# Interface variants of a minibinder against a DM13 domain-containing protein

The starting design was an 82-residue minibinder that rested its second and third helices, and the loop between them, against a DM13 domain-containing protein from Synechococcales.

Target sequence: MSSLSRSTALLALALALAGAGCVKASQRTPSSALPQTQAESTAGAAMKKGVLHTGMFRKAEAPVQGSFTIRRDGNRTLLVLSDDFSTKAEAPDLKLALGREANPIAGSRPPAYPLQEGSYTVIAPLKAAKGGQVYELPAGFDLAGQGSVIIWCQQFNATMAWAPLAG

Starting binder: DEEARRILEEIAEYARREFGIEIRDLNGLFHLYLQFTSEHPPEDEEELERLKEAFSEAAKTGDPEKIAELLRLFRDFIRRNQ

Here is the predicted structure of the unmutated complex.
């Protein structure tokens, strides 16, 4: 009995030959219009399903990895940190906050990159320094008045990382 | 008091020598801590948690005894992890 792998490879070749029939004209179209159109429609709906903001974290006082997404979920608005999120685990008293300005540290300097009083709203203590996390914003929260997401060591007024909401 | 001052002088000299940091207050000490742990990732989780709590208590209270304990813990932490 020939290996199923080889039979699978032959089927892959047949699929490649079938695919060649559609894209031979290199006509402008990329990657098959059907998958592109269907993927755009489906991906667009999934990607835009309740998403209000998304962005990548930038370092301030410490290295950072990951992104955030703010999205609607029924009557709630959620702030989601990506599965690859990572911030300074050695910093105590970390808070998740929203800042009014797109760059909350534009007017501050190292060390610490302190936040100006009144320029931010603390949402919650950061649940973990690493990994995906979900936070519910308060009901009626004025998201339109916010410009950034901030990872903040409140005890020392030190900004670890930030991301603009702008999209 | 006198021991705490000697420990602070040791940490301050280390900060100037290795990081170019001038320690003038607790925030300066905290800045050294952030830079040190980036260069020397801690391996002892219990030691790290004790030090983090010591920083929090010193910042929260301003209590000279809490600051002295923080200085002792941080000096030992530097010595073990550099």
């Amino acid at each position: 009995m020939s290996s199923l792998s080889r039979s699978t490879a032959l089927l892959a070749l047949a699929l490649a030959l079938a695919g060649a029939g559609c894209v031979k004209a290199s006509q402008r179209t990329p990657s098959s219009a059907l998958p592109q159109t269907q993927a755009e429609s489906t991906a667009g709906a999934a990607m835009k399903k309740g998403v209000l903001h998304t962005g990548m974290f930038r370092k301030a006082e410490a290295p950072v990895q990951g992104s955030f997404t703010i999205r609607r979920d029924g009557n709630r608005t959620l702030l989601v940190l990506s599965d690859d999120f990572s911030t300074k685990a050695e910093a105590p008293d970390l808070k998740l906050a929203l800042g009014r300005e797109a760059n909350p540290i534009a007017g501050s300097r190292p060390p610490a990159y302190p936040l100006q009083e009144g320029s931010y709203t603390v949402i919650a203590p950061l649940k973990a320094a690493k990994g995906g996390q979900v936070y519910e914003l308060p009901a009626g929260f004025d998201l339109a008045g916010q410009g950034s997401v901030i990872i903040w060591c409140q005890q020392f007024n030190a900004t670890m990382a930030w991301a603009p909401l702008a999209g | 008091d006198e021991e705490a001052r000697r420990i602070l002088e040791e940490i301050a000299e280390y900060a100037r020598r290795e990081f170019g940091i001038e320690i003038r207050d607790l925030n300066g000490l905290f800045h050294l801590y952030l830079q040190f742990t980036s260069e020397h990732p801690p391996e002892d989780e219990e030691e790290l948690e004790r030090l983090k709590e010591a920083f929090s208590e010193a910042a929260k209270t301003g209590d000279p005894e809490k600051i002295a304990e923080l200085l002792r813990l941080f000096r030992d932490f530097i010595r073990r992890n550099q």

The site consisted mostly of target loops. Binder L26, F30, F55 and A59 gathered around target F156, while binder Y33, L34, T37, S38, P42, L48 and K52 lined the target loop from K88 to P92. All structures and binding effects here were computed, and experiments might show otherwise. Each variant was built from and compared with the reference, the best design so far.

1. For H31F+L34W, predicted binding showed a large loss relative to the starting design. On binder helix 2, F31 still touched target P111 but lacked the histidine's hydrogen bond to target E61. W34 reached further, to target A62, A91 and M160, and bonded to the E61 backbone, while binder F30 lost target C153. The broader contact may not have offset these losses, though neither swap was tested alone.

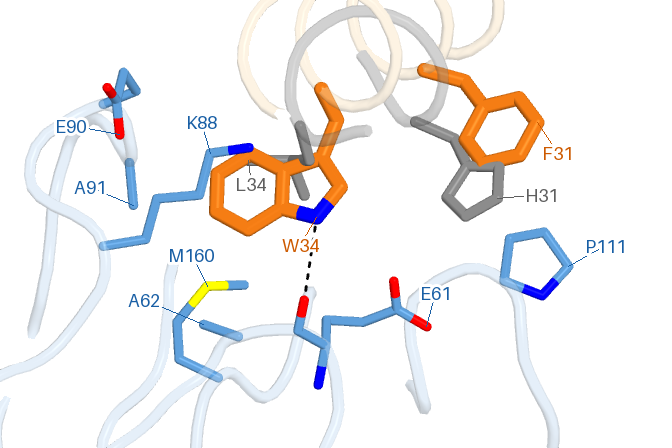
Binder H31F+L34W near target E61, K88, P111 and M160, with old side chains gray, new ones orange and target residues blue. Only one of the repeated predictions is pictured each time, with dashes for its possible hydrogen bonds; the text counts only contacts that most of the models share.

2. L34A+K60L produced much looser predicted binding than the reference. A34 kept the backbone hydrogen bond to target K88 but no longer packed against it, and the binder shifted, adding contacts with target E61. Position 60 on helix 3 only grazed target Q155 as either residue, so the missing leucine at 34 seemed the likelier cause.

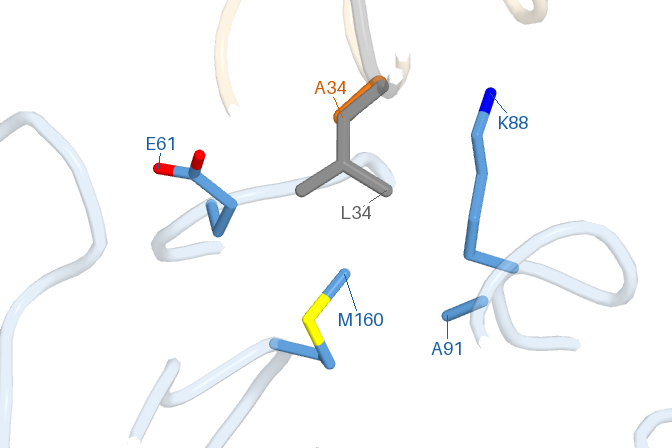
Binder L34A beside target E61, K88, A91 and M160.

3. Following P42I+F55L, the complex was predicted to be more stable. In the binder loop, I42 stayed against target E90 and added a backbone hydrogen bond to it, plausibly because isoleucine has the backbone NH that proline lacks. On helix 3, L55 retained target F156 and also reached P92. Their separate contributions were unresolved, and both swaps passed into the new reference.

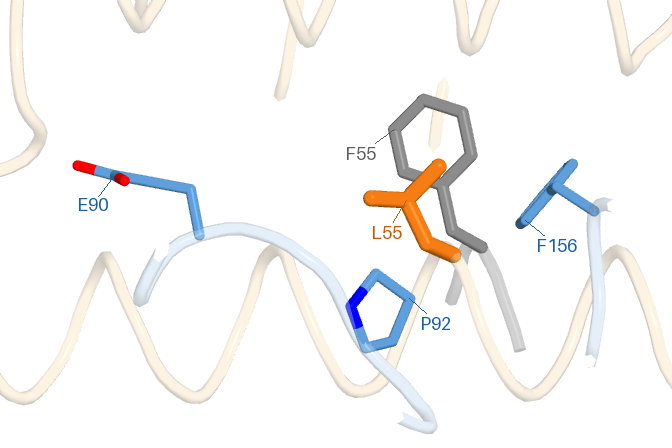
Binder F55L beside target E90, P92 and F156.

4. The L48Y+K52V variant showed a large loss in computed binding. On helix 3, K52 had bonded to the target A89 backbone and lain along E90 and P92, whereas valine reached only P92. Y48 took over the A89 bond, but the binder moved and its I42 lost the backbone bond to E90. Replacing the hydrogen bond apparently did not replace a long, positive side chain beside a glutamate.

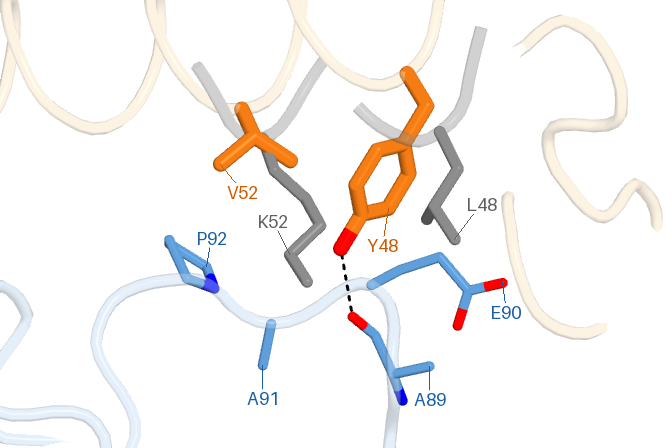
Binder L48Y+K52V along target A89, E90, A91 and P92.

5. Compared with the reference, N27E+I42E gave much looser modelled binding. Position 27 on helix 2 went from brushing target F156 to resting on A112. E42 made no lasting target contact where isoleucine had held E90, consistent with repulsion between glutamates. The binder shifted, and its L34 and S38 lost their hydrogen bonds to target K88.

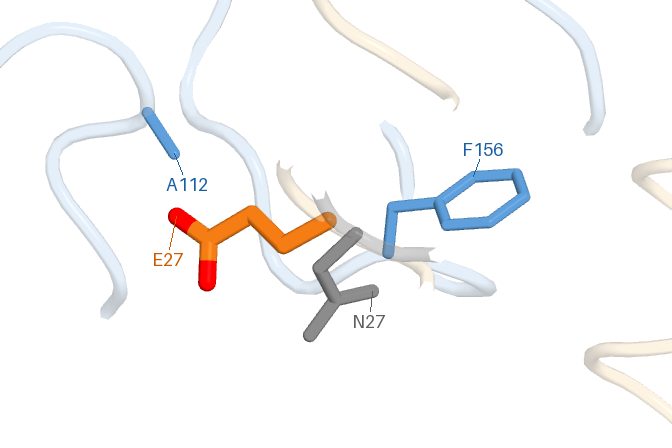
Binder N27E near target A112 and F156.

6. After F30D+S56E, the predicted complex was far less stable. On helix 2, F30 had covered target P92, C153, F156 and A158, and on helix 3, S56 had hydrogen-bonded to target Q155. The variant could not be placed reliably, so its contacts were unknown. Burying a charged aspartate against that nonpolar patch would probably be costly, although S56E may have contributed.

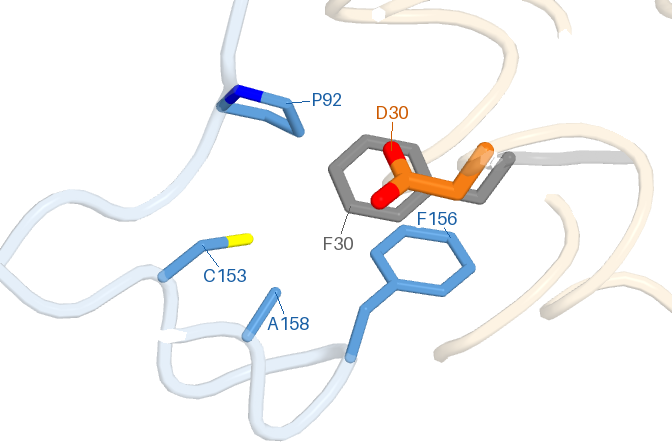
Binder F30D, overlaid on the reference pose, with target P92, C153, F156 and A158.

7. For L26V+K52E, the predicted result was a large loss of binding. The shorter V26 on helix 2 only skimmed target F156. E52 gave up target A89 and P92 and scarcely met E90, as might follow from bringing like charges together. In the shifted complex, binder I42 also left E90, and binder L55 left P92.

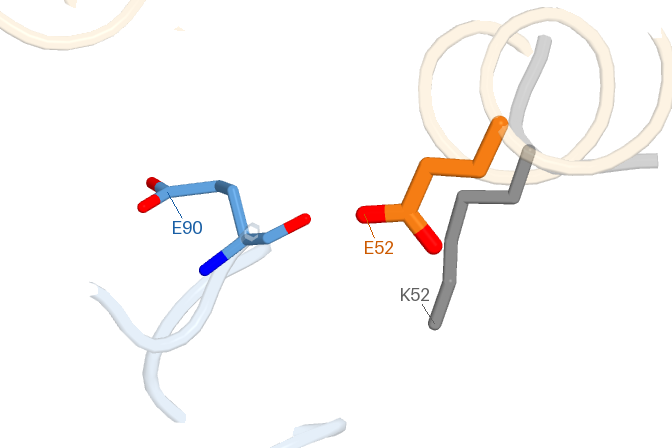
Binder K52E near target E90, with the reference binder overlaid on the new pose.

8. F30W+K52R produced far looser computed binding than the reference. No dependable arrangement emerged, although the swaps preserved an aromatic ring and a positive charge. Tryptophan may have been too large for the space by target P92 and F156, or arginine may have fitted poorly where lysine met target A89 and E90.

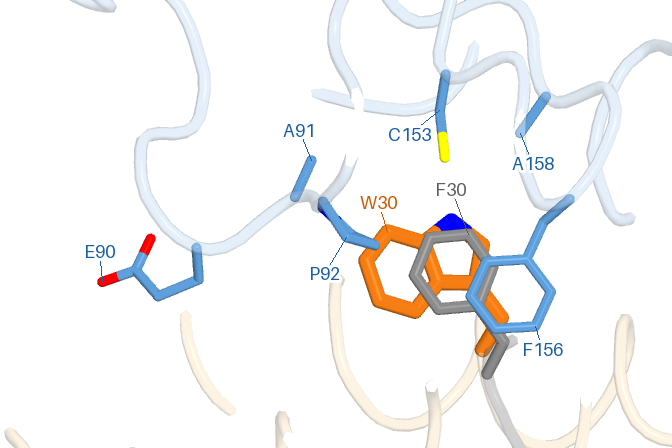
Binder F30W among target P92, C153, F156 and A158.

9. Following F30Y+S38F, the modelled complex was much less stable. Y30 touched the same target residues as phenylalanine had. On helix 2, F38 traded the serine's hydrogen bond to target K88 for packing against P63 and K88. The binder moved, losing the backbone bonds from its L34 to target K88 and from its I42 to target E90. This suggested that added bulk at either position had loosened its hold on the target loop.

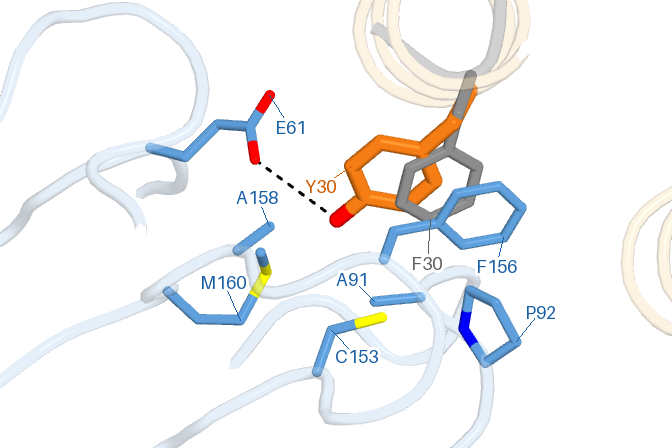
Binder F30Y among target P92, C153, F156 and A158, with the reference binder overlaid on the new pose.

10. With F30Y+S56Y, predicted binding fell far below that of the reference. The binder sat in a different orientation. Y30 kept target F156 but exchanged P92, C153 and A158 for A112. Y56 left target Q155, bonded to E61 and lay against K88, A91, P92 and F156. These new contacts apparently did not compensate for abandoning the earlier fit.

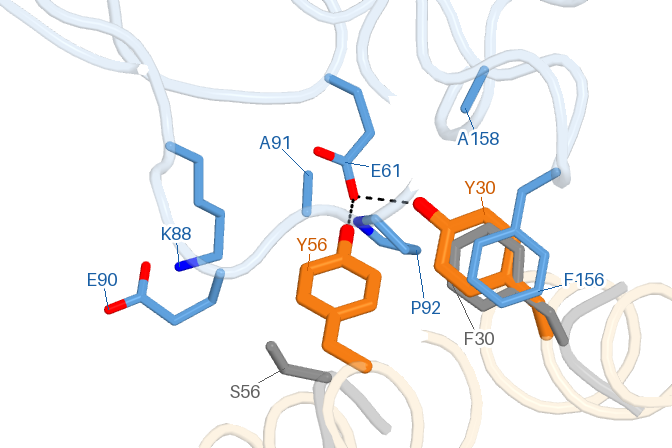
Binder F30Y+S56Y near target E61, K88, P92 and F156, with the reference binder overlaid on the new pose.

11. T37W+L55Y gave much looser predicted binding. On helix 2, T37 had hydrogen-bonded to target K88 and touched E90, while L55 had met target P92 and F156. The variant's position was too uncertain to interpret, although crowding by the larger rings was a plausible cause.

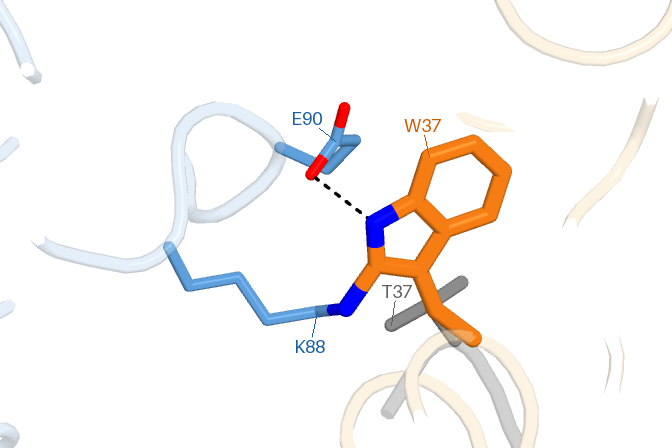
Binder T37W beside target K88 and E90.

12. After S38D+L55F, the complex was computed to be more stable. D38 replaced the serine's hydrogen bond with a salt bridge to target K88 and also touched P63, as the binder shifted. F55 restored the starting residue, keeping target F156 and giving up P92. Charge pairing with the lysine was a likely source of the gain, though it was not isolated. This variant became the reference, with I42 retained.

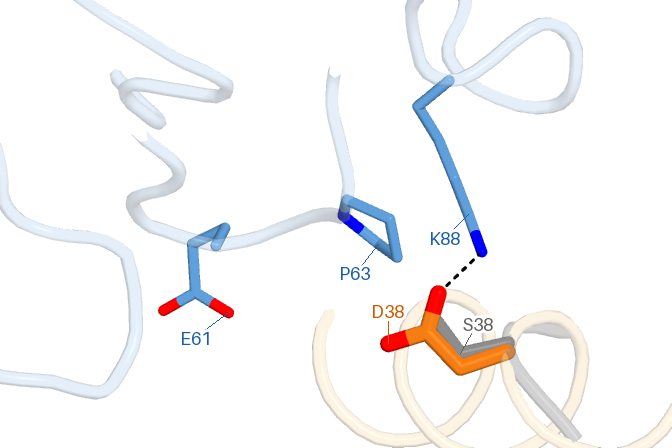
Binder S38D beside target E61, P63 and K88.

13. The H31V+A59W variant showed a large predicted loss of binding against the new reference. V31 preserved the contact with target P111. On helix 3, W59 kept target Q155 and F156 and also reached R6, but the binder was displaced: its L26 left F156 and its I42 left target E90. A small residue at 59 probably let the helix sit close.

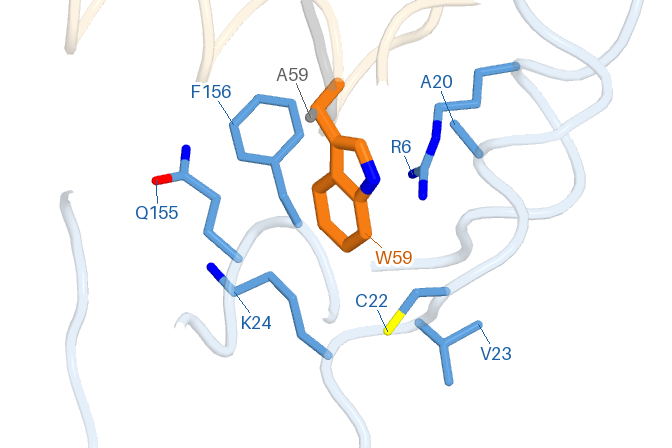
Binder A59W near target R6, Q155 and F156, with the reference binder overlaid on the new pose.

14. L26I+D38W produced looser modelled binding than the reference. I26 still rested on target F156, and W38 on target P63, but the salt bridge to K88 was gone. Binder T37 gained a backbone bond to that lysine, which seemingly did not make up for the lost charge pair.

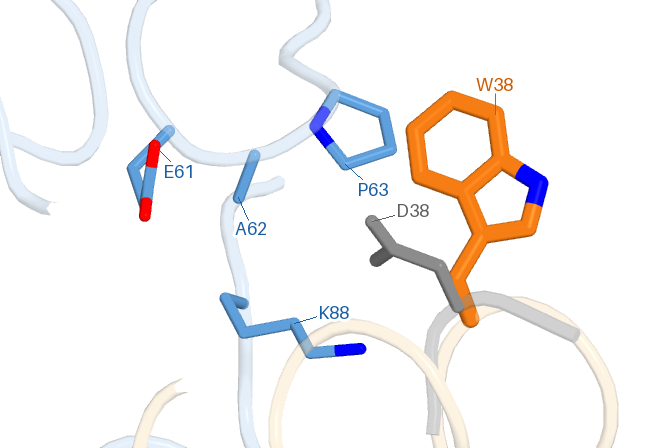
Binder D38W beside target E61, A62, P63 and K88.

15. Following I42H+F55A, the predicted complex was far less stable. H42 still touched and hydrogen-bonded to target E90, but the backbone bond disappeared as the binder shifted. A55 remained against target F156, although a methyl group offers much less surface than a phenyl ring. Either change could have accounted for the loss.

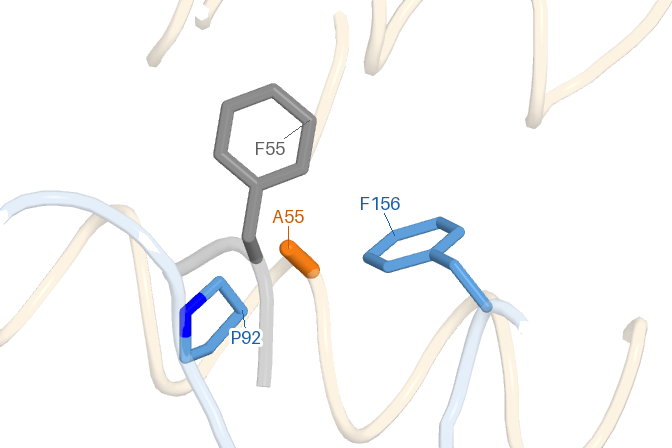
Binder F55A beside target P92 and F156.

The best design overall was variant 12, which differed from the start by S38D+P42I and was predicted to bind far better, with a confidently modelled interface.

Final binder: DEEARRILEEIAEYARREFGIEIRDLNGLFHLYLQFTDEHPIEDEEELERLKEAFSEAAKTGDPEKIAELLRLFRDFIRRNQ

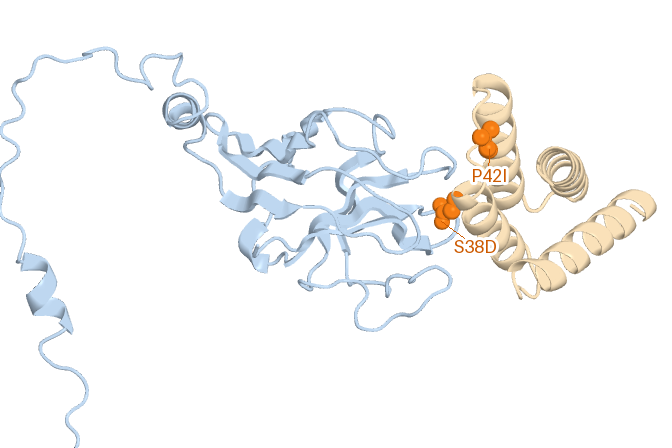
The whole final complex, with the target pale blue, the binder pale orange and the S38D+P42I side chains as orange spheres.

The predictions favored a binder that held two neighboring parts of this target together. Around target F156, P92 and C153, they favored nonpolar side chains of fitting size: binder L26, F30, a substantial residue such as phenylalanine or leucine at 55, and a small A59. Along the charged target loop, they favored aspartate at binder 38 to pair with K88, supported by binder L34 and T37. Beside target E90, they favored lysine at binder 52 and isoleucine at 42, its backbone free to hydrogen-bond.

Because swaps came in pairs, these single-position preferences remained inferences. The predictions argued against acidic residues facing target E90 or the nonpolar patch, against trimming binder 34, 52 or 55 to a short side chain, and against larger rings at binder 30, 34, 37, 38, 56 or 59, even where those rings made additional contacts.